Mutating a nanobody against Dictyostelium NEDD8-like protein 2

The target is the ubiquitin-like protein NEDD8-like protein 2 from Dictyostelium, possibly a single domain of it: MNINLQFHSTGKRTELNFDETDKIELIKNSIRIMEGINPQEQKLIFDGKVLKDTSTLKSCGIKDGSTISVLFEKSSNFLK

The starting binder is a nanobody (VHH) of 114 residues: QVQLQESGGGLVQAGGSLRLSCAASGSVSRIKGAGWYRQAPGKQREFVAISLEWGNDYAGSVKGRFTISRDNAKNTVYLQMNSLEPEDTAVYYCNVGIESSLYWGQGTQVTVSA

The site centres on a target helix carrying L26, N29, S30, R32, I33 and M34, with L16 and F18 on a neighbouring strand and D19, T21, D22 and K23 in a loop. At the start, the binder's CDR2 lies against target R32 and I33, and its CDR3 reaches L16, S30, I33 and M34. The framework also takes part: binder Y37 and W104 rest on target L26, and binder R45 forms a salt bridge with target D22.

Every structure here is modelled, and every statement about binding is a prediction from the modelled interface rather than a measurement. Residues are numbered sequentially along each chain, not by an antibody scheme. Mutations are always in the binder, and each mutant is built on and compared with the running best, initially the starting design.

1. L102F changes a CDR3 leucine that packs against target L16, S30, I33 and M34. Predicted affinity is lower. The mutant cannot be placed with confidence, so its contacts are unknown. Phenylalanine keeps the hydrophobic character, but its rigid ring may be hard to accommodate among these particular binder neighbours.

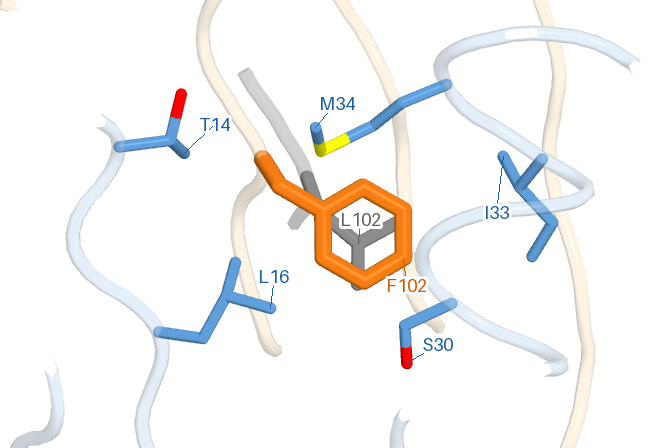
L102F beside target T14, L16, S30, I33 and M34, with the old side chain in gray, the new one in orange and target residues in blue. Dashes in these pictures mark polar contacts in a single prediction; the description keeps to bonds found in a majority of the models.

2. S100V replaces a CDR3 serine that only grazes target K12, T14 and M34. The mutant is predicted to bind worse, and its pose is uncertain. A hydrophobic, branched side chain may gain little at this partly polar rim while restricting the loop.

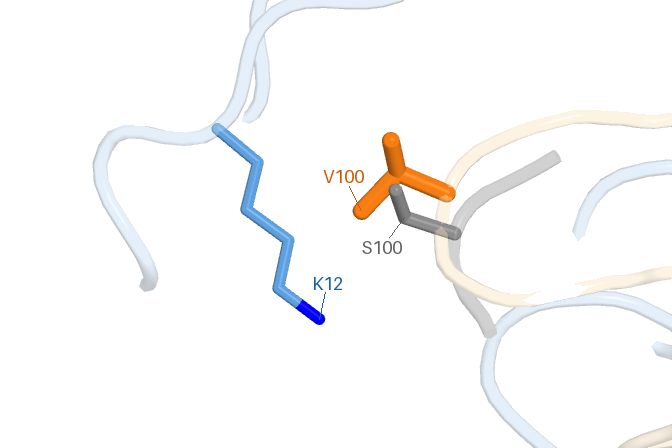
S100V with target K12.

3. G97Q adds a side chain to a CDR3 glycine that has only glancing contact with target I33. The modelled interface deteriorates. No reliable pose emerges, but a polar amide is plausibly a poor partner for this hydrophobic part of the helix.

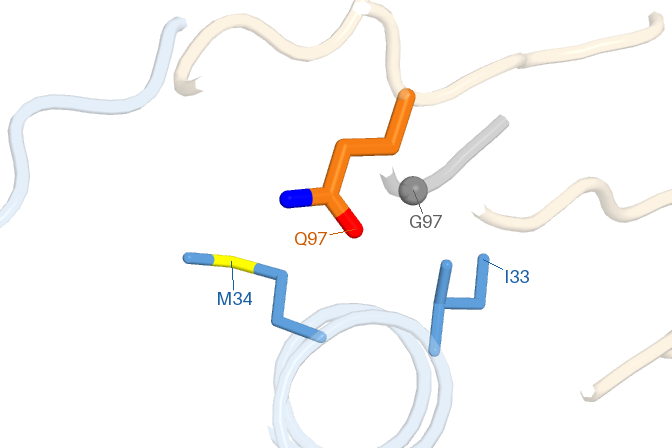
G97Q near target I33 and M34.

4. D57E lengthens a CDR2 aspartate that lies against target R32 and forms a salt bridge with it. The mutation is predicted to be tolerated, with no clear gain, so the starting design remains the running best. Keeping the negative charge may be what matters, although the model is too uncertain to show whether the bridge survives.

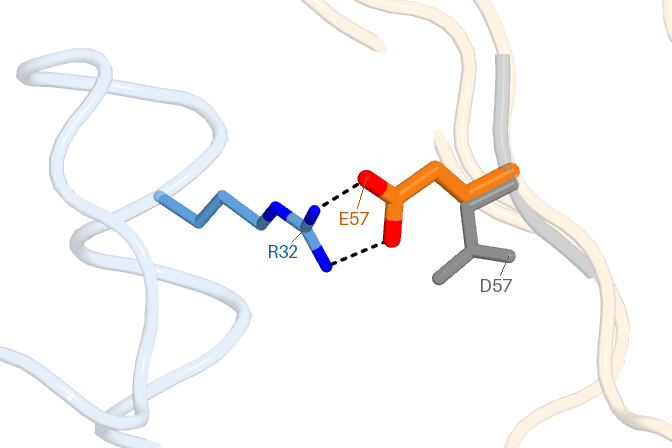
D57E with target R32.

5. G33D puts an acid in CDR1, where the binder's glycine brushes target I33. This is predicted to be damaging. The binding geometry is unresolved; there may be too little room for a side chain, and a charge beside isoleucine could add a cost.

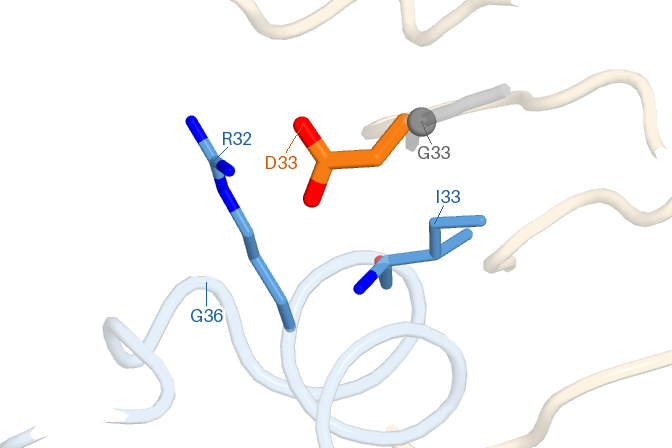
G33D among target R32, I33 and G36.

6. I50T alters a CDR2 isoleucine that packs against target R32 and I33. Predicted affinity falls, and the model settles on no dependable pose. Threonine is smaller and more polar, so it probably covers less of the target's isoleucine and the aliphatic stem of its arginine.

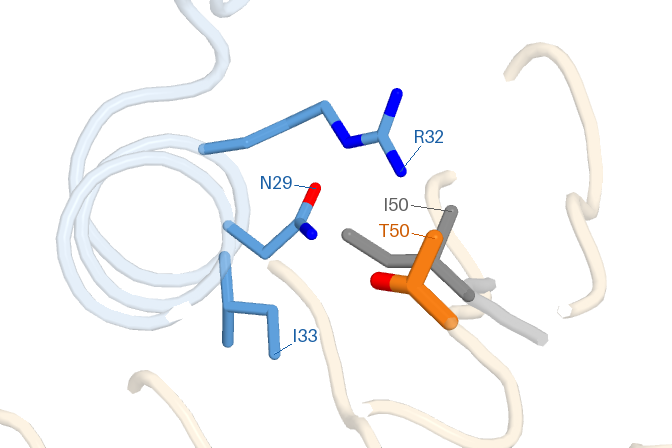
I50T beside target N29, R32 and I33.

7. G33L returns to the CDR1 glycine at the edge of target I33, this time with a hydrophobic side chain. The mutant is predicted to bind worse and has no trustworthy placement. Since aspartate and leucine both lose, limited space or a need for glycine's backbone flexibility is a likelier explanation than polarity alone.

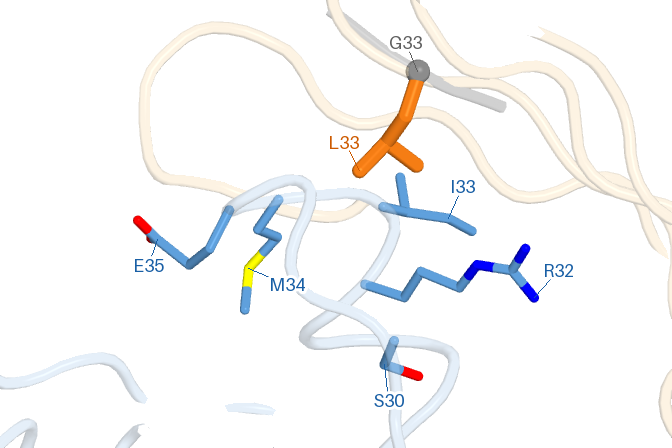
G33L laid onto the earlier design's pose, with target S30, R32, I33, M34 and E35.

8. L102Y swaps the leucine lying on target L16, S30, I33 and M34 for tyrosine. The modelled interface deteriorates, and the new contacts cannot be assigned. Tyrosine brings both a ring and a hydroxyl, which may struggle to find a hydrogen-bond partner on this mostly nonpolar patch.

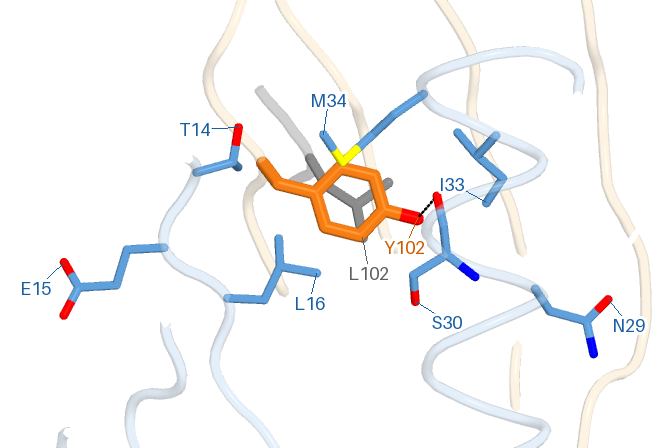
L102Y with target T14, E15, L16, N29, S30, I33 and M34.

9. D57S+L102K changes both the aspartate paired with target R32 and the leucine on the patch around target L16 and M34. Predicted affinity is lower, with no convincing pose. Serine cannot form the salt bridge, and lysine brings charge to a hydrophobic surface. Either could be responsible, since neither is tested alone.

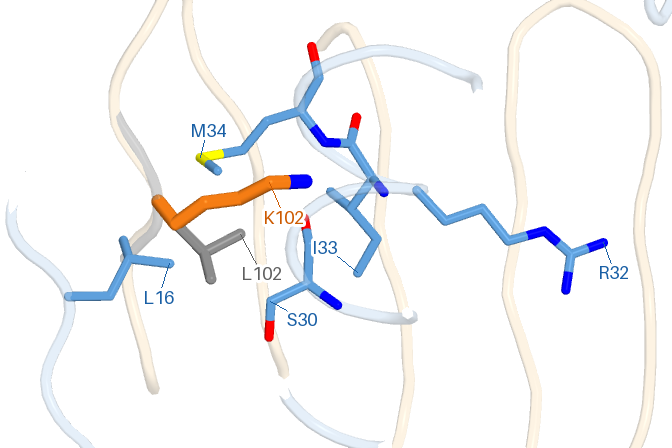
L102K laid onto the earlier design's pose, with target L16, S30, R32, I33 and M34.

10. G97Y places an aromatic ring at the CDR3 glycine that skims target I33. Predicted affinity is higher, and this mutant becomes the running best. Y97 packs against target I33 and M34. Elsewhere, binder L52 gains contact with target I33 and binder W104 with target F18, while binder Y37 loses its packing against target N29. The comparison with glutamine suggests that filling the space is not enough: a broad ring seems to suit these hydrophobic side chains.

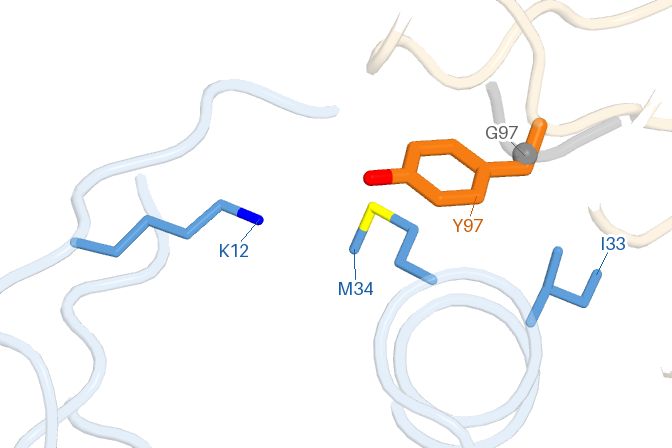
G97Y with target K12, I33 and M34.

11. L52E, made with Y97 in place, replaces a CDR2 leucine that now packs against target R32 and I33. The mutation is predicted to be damaging. E52 forms a salt bridge with target R32, but both packing contacts disappear. In this setting, the new charge pair apparently fails to repay the lost hydrophobic contact.

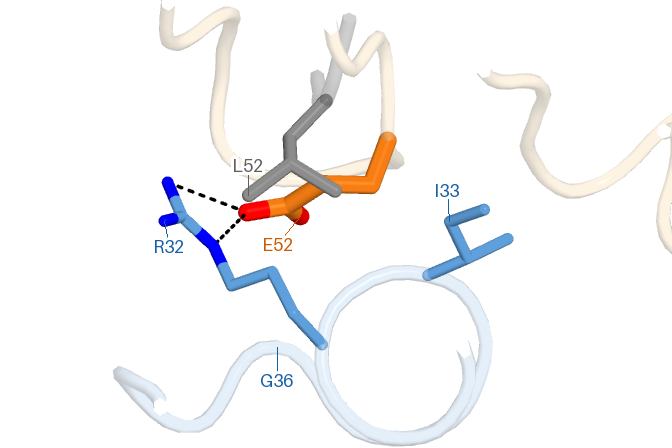
L52E beside target R32, I33 and G36.

12. A34L+I50W enlarges a CDR1 alanine that lightly touches target I33, together with the CDR2 isoleucine on target R32 and I33. The mutant is predicted to bind far worse, and its orientation is uncertain. Two bulkier side chains aimed at the same part of the helix may crowd it, though their separate effects are unknown.

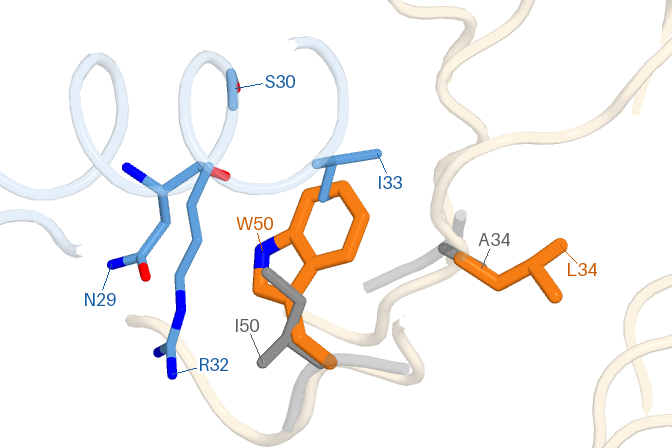
A34L+I50W laid onto the earlier design's pose, with target N29, S30, R32 and I33.

13. A34P changes only the binder's alanine at the fringe of target I33. The modelled interface deteriorates sharply, leaving no credible pose. Proline removes a backbone NH and restricts the chain, so it may distort the nanobody where CDR1 meets the framework.

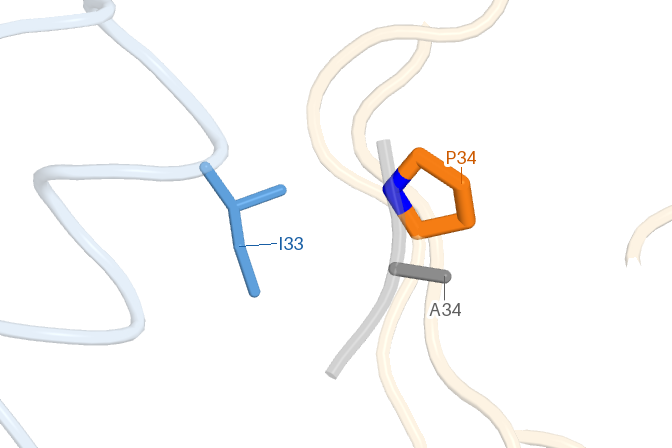
A34P with target I33.

14. G33H introduces an imidazole ring at the CDR1 glycine bordering target I33. Predicted affinity is much lower, and the complex cannot be modelled with confidence. Acidic, aliphatic and aromatic replacements have now all lost here, which supports the inference that this position needs glycine's size or flexibility.

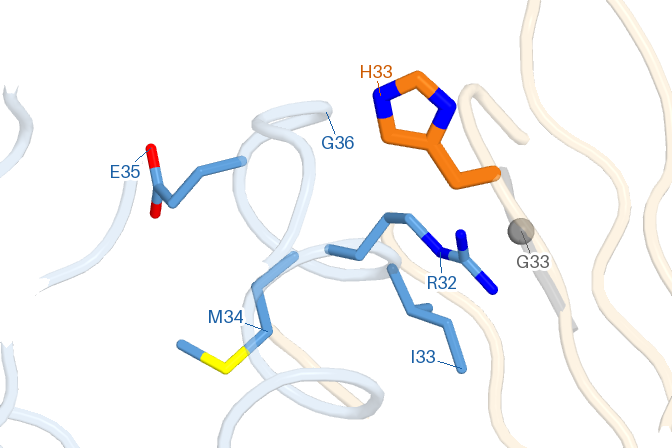
G33H among target R32, I33, M34, E35 and G36.

15. L52E+L102F combines mutations at the leucine on target R32 and I33 and the leucine on target L16, S30, I33 and M34. The pair is predicted to be advantageous and joins G97Y in the running best. E52 now packs against target R32 as well as forming the salt bridge, and F102 touches the same residues as the leucine did. Binder I50 gains contact with target N29, while binder F47 loses it.

Each mutation lost when tried singly, although L102F was tried before Y97 was present. Comparison with mutant 11 shows that F102 helps in the model once Y97 and E52 are in place. A small shift in seating may let both the ring and the acid fit, but the contacts do not fully explain the reversal.

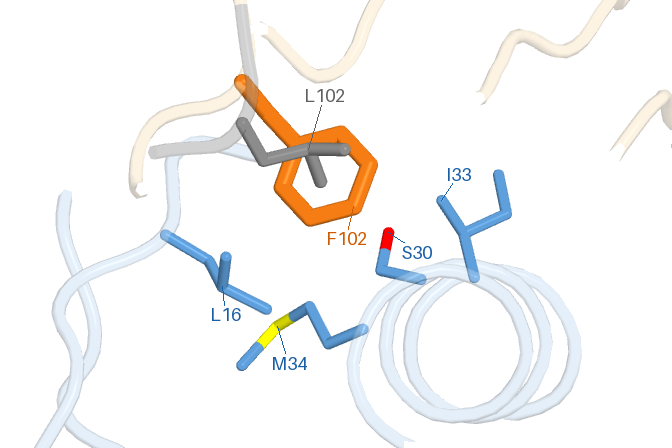
L102F with target L16, S30, I33 and M34.

16. F102R exchanges the ring on target L16, S30, I33 and M34 for arginine. The mutant is predicted to bind much worse, and no dependable contacts can be read from it. Placing a charged group on this hydrophobic patch is probably costly, consistent with the lysine in mutant 9.

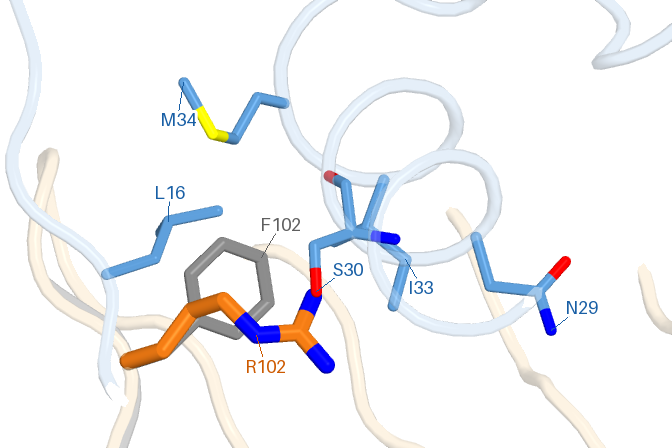
F102R laid onto the earlier design's pose, with target L16, N29, S30, I33 and M34.

17. D57Y+F102Y replaces the aspartate bridging to target R32 and adds a hydroxyl to the ring on target L16, S30, I33 and M34. Predicted affinity drops steeply, and the pose is in doubt. Losing the charge pair and burying a polar group are both plausible causes. Tyrosine at 102 also lost in mutant 8, but this pair does not apportion the blame.

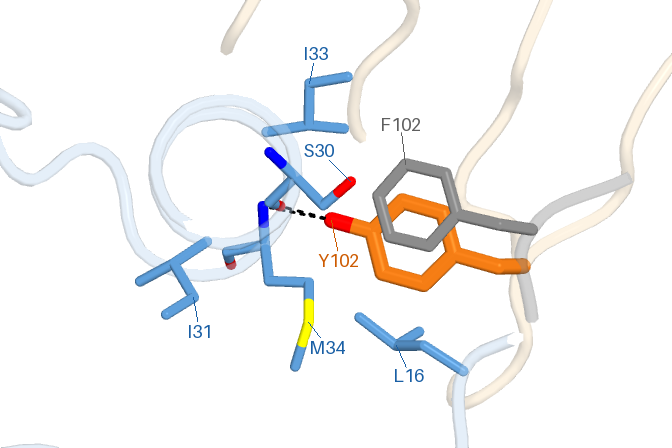
F102Y beside target L16, S30, I31, I33 and M34.

18. G35V gives a small branched side chain to a CDR1 glycine in marginal contact with target I33. The modelled interface improves greatly, and the mutant becomes the running best. V35 itself only brushes target N29 and I33, but binder Y37 gains hydrogen bonds to target N29 and to the backbone of target L26. The benefit therefore seems indirect: valine may steady the binder's strand or adjust its seating so that Y37 can make these bonds.

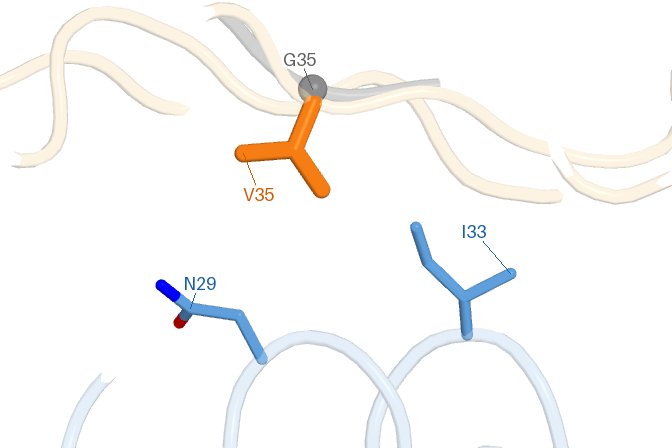
G35V with target N29 and I33.

The overall best design is G35V+L52E+G97Y+L102F, which has a confidently modelled interface and is predicted to bind far better than the start: QVQLQESGGGLVQAGGSLRLSCAASGSVSRIKGAVWYRQAPGKQREFVAISEEWGNDYAGSVKGRFTISRDNAKNTVYLQMNSLEPEDTAVYYCNVYIESSFYWGQGTQVTVSA

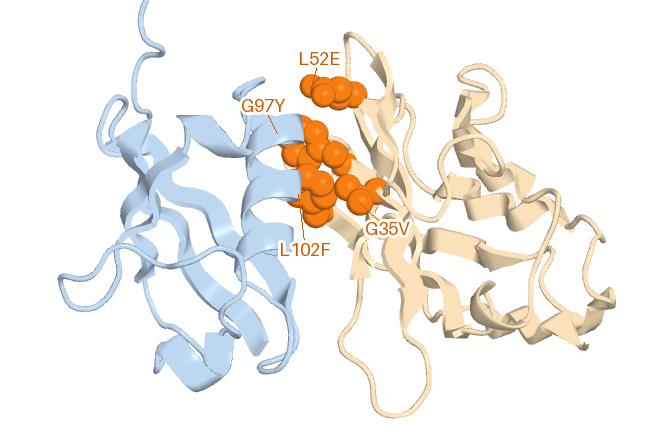
The whole final complex, with the target in pale blue, the binder in pale orange and side chains that differ from the start as orange spheres.

Against this target, the predictions favor hydrophobic cover for L16, I33 and M34. The binder supplies it with isoleucine at 50, tyrosine at 97 and a nonpolar side chain at 102, where phenylalanine is preferred in the company of Y97 and E52. They also favor acids around target R32: aspartate at binder 57, where glutamate is tolerated, and glutamate at 52, which appears in an improved design only alongside F102.

The framework carries the rest of the modelled interface, although these residues are never mutated. Binder Y37 hydrogen-bonds to target N29 and the L26 backbone once valine occupies 35. Binder R45 pairs with target D19 and D22, Q44 rests on target K23, and W104 packs against target F18 while bonding to the N17 backbone.

The predictions argue for keeping glycine at binder 33, alanine at 34 and serine at 100. They disfavor glutamine at 97, threonine at 50, and a positive charge or tyrosine at 102. Removing the acid at 57 and enlarging 34 and 50 together also look unfavorable, though the evidence comes only from double mutants.